The target is the helicase ATP-binding domain-containing protein from Puccinia coronata f. sp. avenae.

Target sequence: MGLGKTLTTLALILKTSHQARDFGDSPPPFENTSRCGATLVICPKATLTNWEHEITTHFAKNSIPYSIFYGRGRDRIPKETLKSSMVVLTSYDLIGTSGNPLHTKQNTIESLNMEWYRIVLDEAQ

Starting minibinder sequence: MEIIRFRIEVDGKEIDVEVIAEFENGKPSMIIILTGAISDIKTIIEIKKRLKKYLEEIYEFQEKLNQ

Predicted starting complex, target first:
């Protein structure tokens, strides 16, 4: 990989954006779920800013619309904002209840009840 | 990076999985799950487990070839 794995992954996401949108526009299998055409990127907390930096530095302005599902403010993000994103960045501790040892009342990725077009696990150890 | 295909079982349901994976120091450093419509941590955990086994199988096979 000559350009680093983050940049290569973002290029793949951009090149497949039409297929992602088609997936997100497809009817979900159940009424209580929704489909999200975004690629969900799960990485360590420390790496979130690197993904954001790669998006903003190496790609044309607004060519990769993204959302960051992290922190106390994540509940203010409407589901429609996530669904219109090309990339949703999050950390491993926000995926579900078992990924967070402390019980919280805020949303996790699982609590959103969305089917994702693609999932990327960065530093997946 | 390589494309890997396998089947897993989650809660009695079989799922065909396709990933692009990169490995560093015998561990996956990045996994791009191409199989759409995944929404749960159980499936993600099963995918990670299966990829770890895949790497162990490759290593074991290569050791036998060097004997």
């Amino acid at each position: 990989m000559g350009l680093g794995k983050t940049l290569t992954t973002l290029a793949l996401i951009l090149k497949t954006s039409h297929q992602a949108r088609d997936f997100g526009d497809s009817p979900p299998p159940f009424e209580n779920t929704s489909r999200c055409g975004a690629t969900l990127v799960i990485c360590p907390k420390a790496t979130l800013t690197n993904w954001e930096h790669e998006i903003t530095t190496h790609f044309a302005k607004n060519s990769i619309p993204y959302s960051i599902f992290y922190g106390r403010g994540r509940d203010r993000i409407p589901k429609e904002t996530l669904k219109s994103s090309m990339v949703v960045l999050t950390s491993y501790d926000l995926i579900g209840t078992s990924g967070n040892p402390l019980h919280t009342k805020q949303n996790t990725i699982e609590s959103l009840n969305m089917e994702w077009y693609r999932i990327v696990l960065d530093e997946a150890q | 990076m390589e494309i890997i295909r396998f089947r897993i079982e989650v809660d009695g349901k079989e799922i065909d999985v396709e990933v692009i994976a990169e490995f560093e120091n015998g561990k996956p450093s990045m996994i791009i799950i191409l199989t759409g419509a995944i929404s749960d941590i159980k499936t993600i955990i099963e995918i990670k487990k299966r990829l770890k086994k895949y790497l162990e199988e490759i290593y074991e096979f290569q050791e036998k070839l060097n004997q």

All structures and outcomes described here are computed predictions, and none has been checked by experiment.

## Step 1: position 34

Mutating binder leucine 34 to methionine leaves the design level with the parent in the prediction. On the binder's third strand, Leu34 only grazes target Tyr117, whereas Met34 rests against target Arg118. This exchange between similarly sized hydrophobic side chains brings no evident benefit and is not kept.

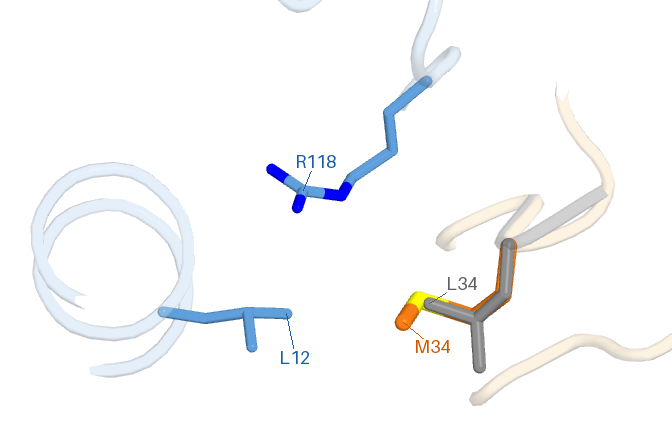
Leucine 34 to methionine, with the old side chain in gray, the new one in orange, and target Leu12 and Arg118 in blue. Throughout, dashed lines are the polar contacts of just the one model drawn; the description keeps to bonds found in a majority of the models.

## Step 2: positions 20, 29, 34 and 36

Together, isoleucine 20 to serine, serine 29 to arginine, leucine 34 to lysine and glycine 36 to proline come out far behind in the prediction. Binder Arg29 adds a backbone hydrogen bond to target Ala124, and Lys34 meets target Tyr117. However, binder Ile32, Ile33 and Ala37 lose their packing against target Leu12, Ile119 and Glu115, respectively. These losses may outweigh the gains, though no single mutation can be blamed. The parent stays.

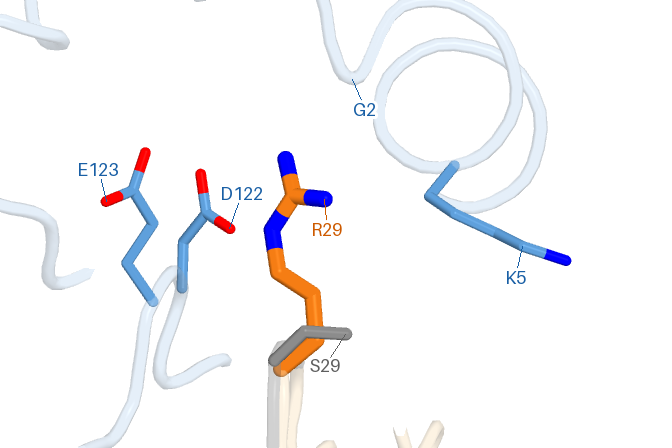
Serine 29 to arginine, with target Gly2, Lys5, Asp122 and Glu123.

## Step 3: position 38

Changing isoleucine 38 to methionine puts the design behind the parent. In the loop after the third strand, binder Ile38 makes a backbone hydrogen bond with target Trp116 and lies against target Ile119. Met38 trades both for contact with target Met114 and Glu115. Isoleucine, which is retained, seems better shaped to seat this loop.

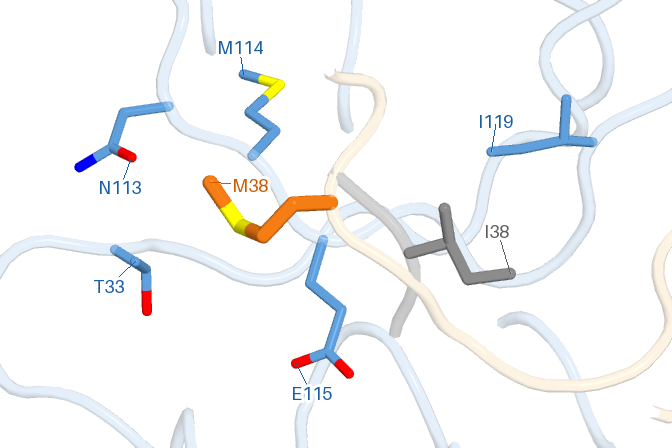
Isoleucine 38 to methionine, near target Met114, Glu115 and Ile119.

## Step 4: position 41

With isoleucine 41 changed to methionine, the prediction is about even, and the parent stands. Either residue in the binder's helix touches target Ile95 and hydrogen-bonds through its backbone to target Glu110. Methionine gives up the packing against Glu110, apparently at little cost.

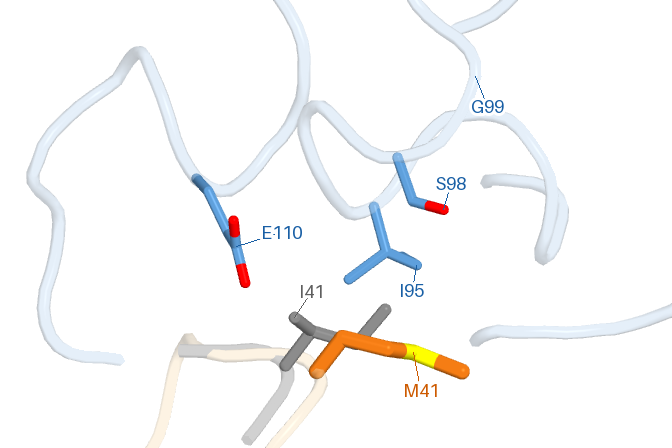
Isoleucine 41 to methionine, beside target Ile95 and Glu110.

## Step 5: positions 20, 30, 37 and 38

This step combines isoleucine 20 to phenylalanine, methionine 30 to serine, alanine 37 to leucine and isoleucine 38 to valine, and comes out behind. The binder shifts, and its Phe20, on the second strand, reaches target Lys5, Thr8 and Thr9. Binder Ser30 lacks methionine's broad packing, while Val38 holds neither target Trp116 nor Ile119. The loosened loop plausibly contributes, but the effects cannot be separated, and the set is dropped.

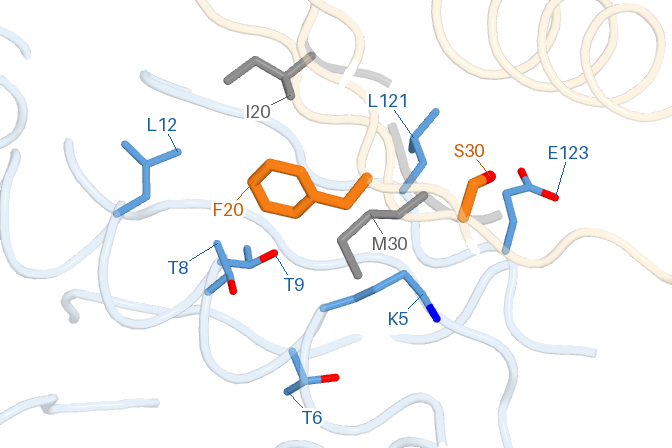
Methionine 30 to serine and isoleucine 20 to phenylalanine, with target Lys5, Thr8, Thr9 and Glu123.

## Step 6: position 44

Isoleucine 44 to aspartate falls far behind in the prediction and is discarded. From the binder's helix, Ile44 covers target Ile119 and Leu121. Asp44 reaches only Ile119, and binder Ile38 loses its own contact with that residue. Placing a carboxylate against this hydrophobic patch probably strips it of water without supplying a polar partner.

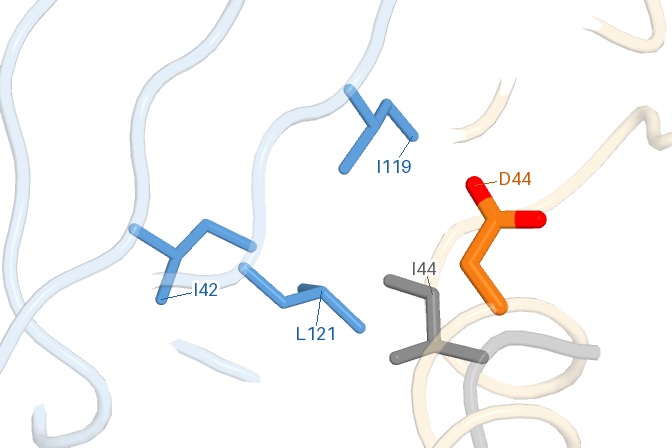
Isoleucine 44 to aspartate, with target Ile42, Ile119 and Leu121.

## Step 7: positions 22, 32, 33 and 44

A variant carrying glutamate 22 to arginine, isoleucine 32 to tyrosine, isoleucine 33 to glutamine and isoleucine 44 to aspartate comes out far behind. It cannot be placed reliably on the target, so its contacts are unknown. In the parent, which remains, the three isoleucines cover the target strand from Arg118 to Leu121. Binder Asp44 is very costly alone, so the other mutations cannot be judged here.

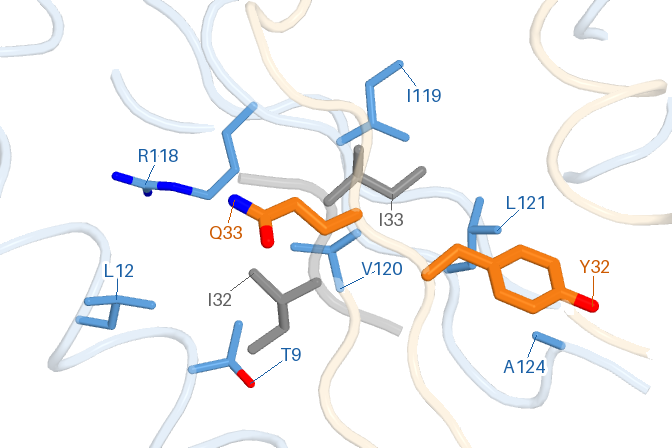
Isoleucine 32 to tyrosine and isoleucine 33 to glutamine, overlaid on the parent's pose, with target Thr9, Leu12 and Arg118 through Leu121.

## Step 8: position 28

Proline 28 to glutamate comes out neither ahead nor behind. Binder Pro28 brushes target Ala124 and Gln125, while Glu28 finds no lasting partner. The binder moves, gaining a salt bridge from its Lys13 to target Glu115 and packing from its Ile20 to target Lys5 and Thr8. In exchange, binder Ser29 loses its backbone bond to target Glu123, and Met30 leaves target Lys5 and Trp51. These changes appear to cancel, and the parent is kept.

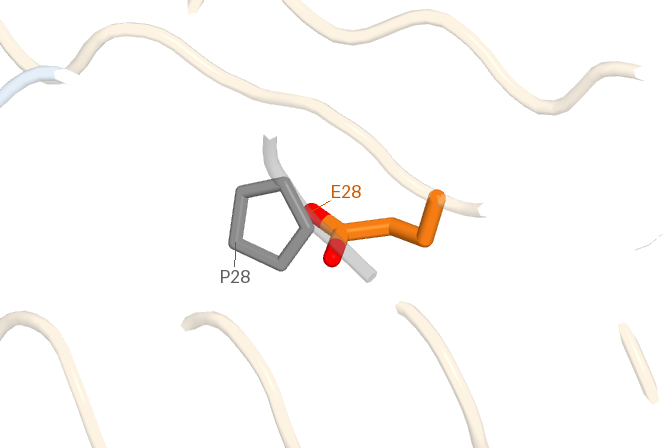
Proline 28 to glutamate, with the old binder superimposed on the new pose and no target residue near enough to draw.

## Step 9: position 40

The prediction is essentially unchanged by aspartate 40 to leucine, which is not adopted. In the binder's loop, Asp40 lightly touches target Glu110, and Leu40 has no stable contact. The binder shifts with the exchanges described in step 8, a movement the local contacts do not explain.

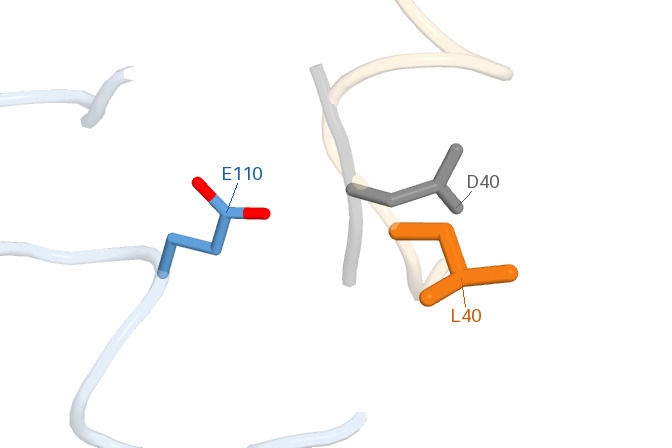
Aspartate 40 to leucine, with target Glu110.

## Step 10: position 35

Threonine 35 to isoleucine finishes level with the parent. Binder Thr35 has no consistent partner, whereas the more hydrophobic Ile35 lies against target Tyr117 and Arg118. The binder also moves as in step 8, and the contacts lost may offset those gained. Threonine stays.

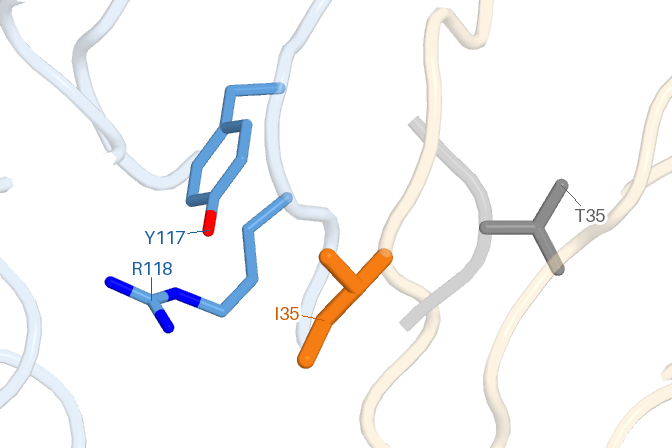
Threonine 35 to isoleucine, beside target Tyr117 and Arg118.

## Step 11: position 32

Shortening isoleucine 32 to valine yields a near tie in the prediction, leaving the parent in place. Binder Ile32 spans target Thr9 and Leu12 on a helix and Arg118 and Val120 on a strand. One carbon smaller, Val32 keeps only the strand contacts, suggesting that reaching the helix from here is dispensable.

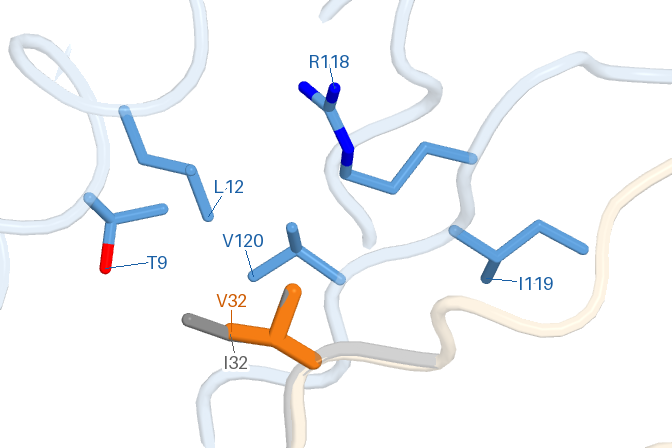
Isoleucine 32 to valine, among target Thr9, Leu12, Arg118 and Val120.

## Step 12: position 22

Glutamate 22 to alanine comes out on a par with the parent and is not retained. On the binder's second strand, Glu22 only skims target Lys5, while Ala22 sits against it in a shifted pose. Binder Ile20 and Ile31 also meet that lysine as Met30 leaves it, so one set of partners seems to substitute for another.

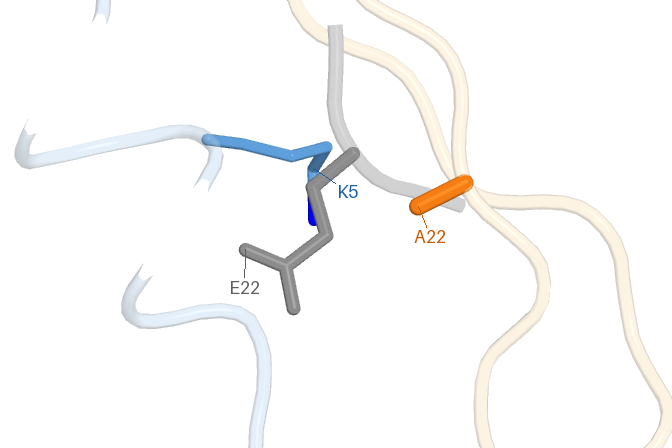
Glutamate 22 to alanine near target Lys5, with the old binder overlaid on the new pose.

## Step 13: position 38

Mutation of isoleucine 38 to serine leaves the design behind in the prediction. Binder Ser38 loses the backbone bond to target Trp116 and scarcely reaches Ile119, while binder Ala37 switches from target Glu115 to Ile119. Since both small, polar serine and long, flexible methionine trail the parent, this site probably depends on shape as well as hydrophobicity. Isoleucine remains.

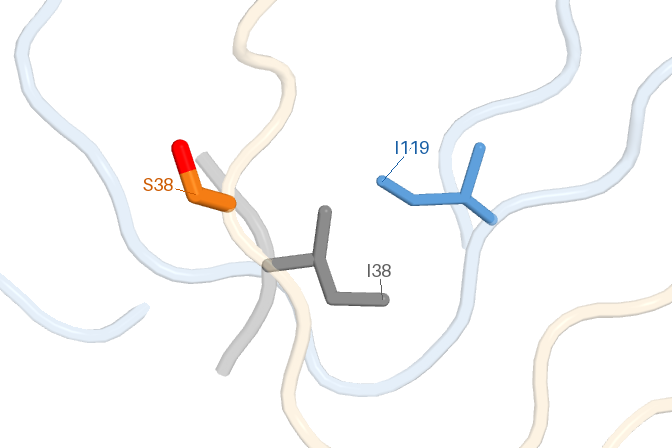
Isoleucine 38 to serine, with target Ile119.

## Step 14: positions 29, 30, 31 and 42

Serine 29 to threonine, methionine 30 to serine, isoleucine 31 to leucine and lysine 42 to proline jointly land far behind. The pose changes: binder residue 31 pairs its backbone with target Glu123 instead of Leu121, and binder Ile32 leaves target Leu12, Arg118 and Val120. Lost strand packing and a proline in the binder's helix could both matter. None of these mutations is kept.

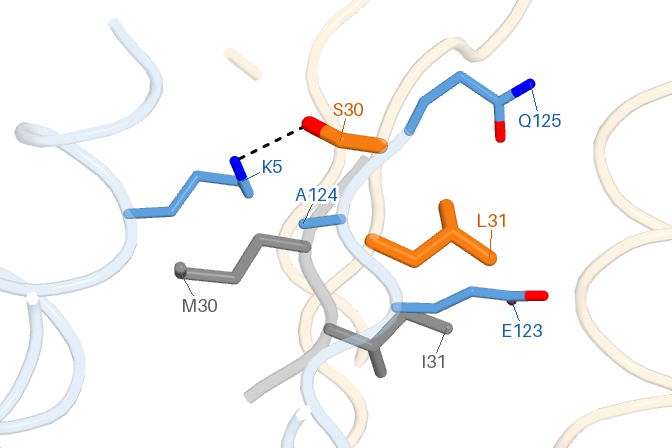
Methionine 30 to serine and isoleucine 31 to leucine near target Lys5, Glu123, Ala124 and Gln125, with the old binder placed on the new pose.

## Step 15: positions 22, 28, 32 and 41

With glutamate 22 to isoleucine, proline 28 to phenylalanine, isoleucine 32 to arginine and isoleucine 41 to leucine, the design comes out behind. In a shifted pose, binder Arg32 pairs its backbone with target Leu121 and forms a salt bridge with target Glu123, while Leu41 adds contacts with target Ile109 and Ile119. Binder Met30 loses target Lys5 and Trp51. These mixed changes point to no clear cause, and the parent stands.

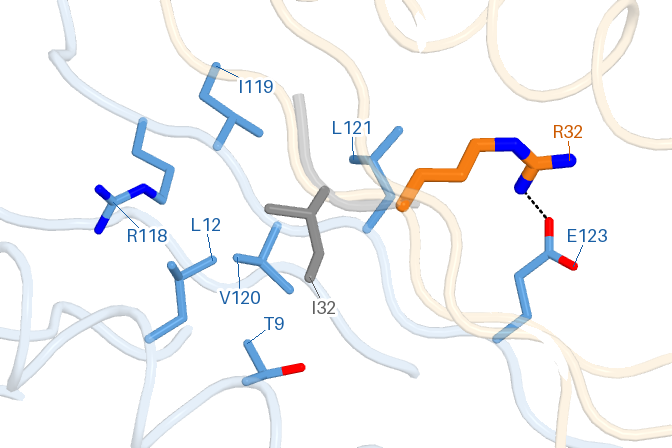
Isoleucine 32 to arginine, with target residues including Val120, Leu121 and Glu123.

## Step 16: positions 1, 31, 36 and 38

Combining methionine 1 to isoleucine, isoleucine 31 to tryptophan, glycine 36 to isoleucine and isoleucine 38 to valine puts the design far behind. The binder shifts, its Trp31 lying against target Glu123 and Gln125, away from the former partner Leu121. Binder Val38 keeps only faint contact with target Trp116 and Ile119. Added bulk and a loosened loop may share responsibility, and the variant is set aside.

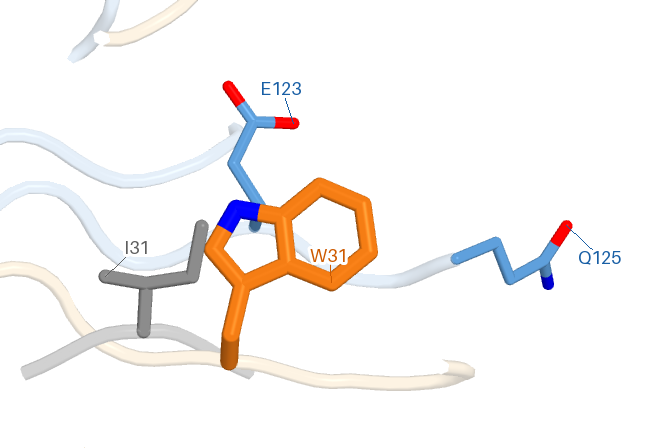
Isoleucine 31 to tryptophan beside target Glu123 and Gln125, with the old binder superimposed on the new pose.

## Step 17: position 28

Proline 28 to leucine comes out ahead in the prediction, giving a new parent. Binder Leu28 itself only grazes target Gln125, but neighboring Ser29 gains contact with target Lys5 and a backbone hydrogen bond with target Ala124. Removing proline's constraint may let the strands pair further. Glutamate also removes it without benefit, so the replacement's identity appears to matter too.

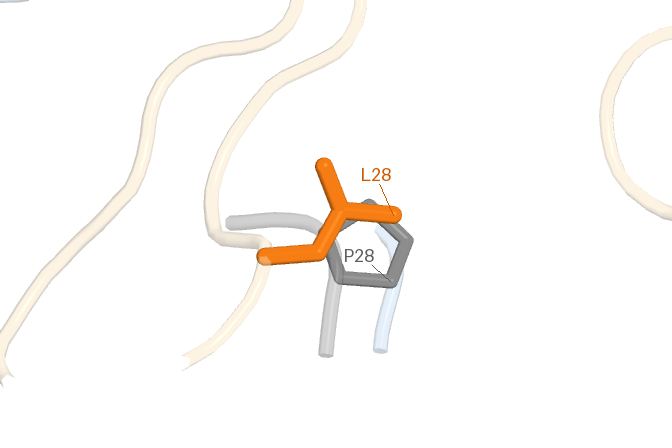
Proline 28 to leucine, with no target residue close enough to show.

## Step 18: positions 34, 38, 39 and 42

Leucine 34 to glutamine, isoleucine 38 to asparagine, serine 39 to threonine and lysine 42 to glutamine together fall far behind the Leu28 parent. Binder Gln34 hydrogen-bonds to target Tyr117 and Arg118, and Thr39 to the backbone of target Trp116. Yet binder Asn38 loses isoleucine's contacts, and Ile33 no longer covers target Ile119 and Leu121. The new polar bonds seem a poor substitute for that hydrophobic packing, and the set is dropped.

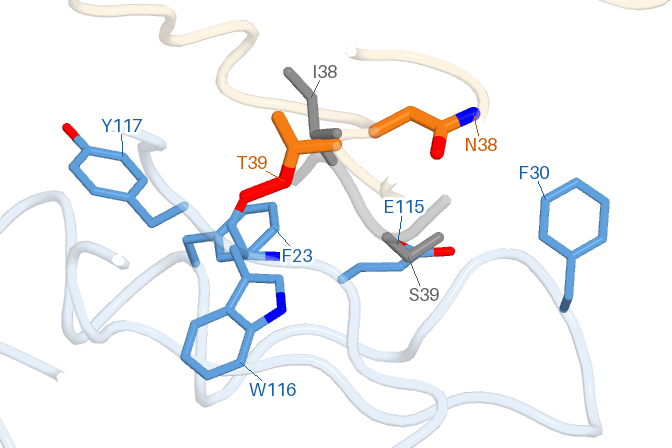
Serine 39 to threonine and isoleucine 38 to asparagine near target Phe23, Glu115, Trp116 and Tyr117, with the old binder overlaid on the new pose.

## Step 19: positions 20, 22, 32 and 33

A variant with isoleucine 20 to phenylalanine, glutamate 22 to aspartate, isoleucine 32 to valine and isoleucine 33 to valine comes out ahead, and all four mutations are kept. Unlike Ile20 in the parent, binder Phe20 covers target Lys5, Thr8 and Thr9, and Asp22 turns a glancing contact with that lysine into a salt bridge. The third strand slides by about one residue, so that binder Val32 pairs its backbone with target Leu121 and Val33 takes over target Arg118 and Val120. Binder Lys13 gains a salt bridge to target Glu115, while Ser29 trades its backbone pairing for a hydrogen bond to target Lys5.

Fuller engagement of the target helix may explain the gain, but no one mutation earns the credit. Val32 alone is neutral in step 11, and Phe20 also appears in the trailing variant of step 5.

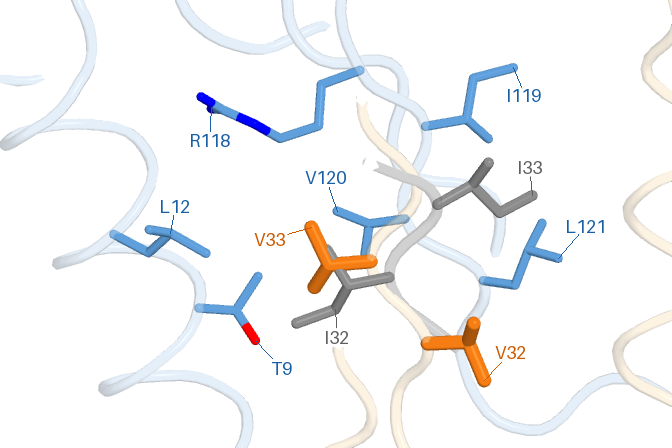
Isoleucine 33 to valine and isoleucine 32 to valine, with target Thr9, Leu12 and Arg118 through Leu121.

## The resulting design and the target's preferences

The best design overall carries Phe20, Asp22, Leu28, Val32 and Val33, and comes out far ahead of the starting minibinder in the prediction.

Final sequence: MEIIRFRIEVDGKEIDVEVFADFENGKLSMIVVLTGAISDIKTIIEIKKRLKKYLEEIYEFQEKLNQ

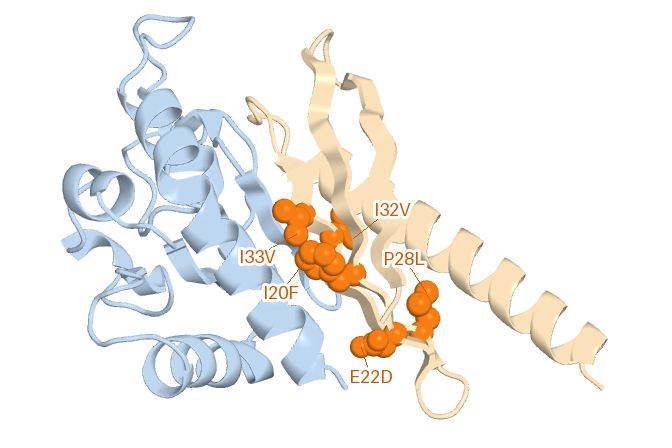
The whole final complex, with the target in pale blue, the binder in pale orange and side chains that differ from the start as orange spheres.

The predictions favor a binder that pairs backbone to backbone with the target strand. In the final, confidently modelled interface, binder Val32, Leu34, Gly36 and Ile38 bond to target Leu121, Ile119, Tyr117 and Trp116, respectively. Aliphatic side chains surround this pairing. Binder Ile31 meets target Trp51, Val33 meets target Val120, and Leu34, Ile38, Ile41, Ile44 and Ile45 together cover target Ile95, Ile119 and Leu121.

Around target Lys5, the favored combination includes an aromatic residue at binder position 20 and a short acidic one at 22, although neither is tested alone. Elsewhere, binder Lys13 supplies a positive charge for target Glu115. Leucine is preferred to proline at binder position 28, apparently through an indirect effect.

The predictions argue against aspartate at binder position 44, against replacing Ile38, and against trading hydrophobic cover of target Ile119 and Leu121 for polar contacts. Binder positions 34, 35, 40 and 41 tolerate the single hydrophobic substitutions tried but gain nothing from them, so an extra contact or a shifted pose does not by itself improve predicted binding.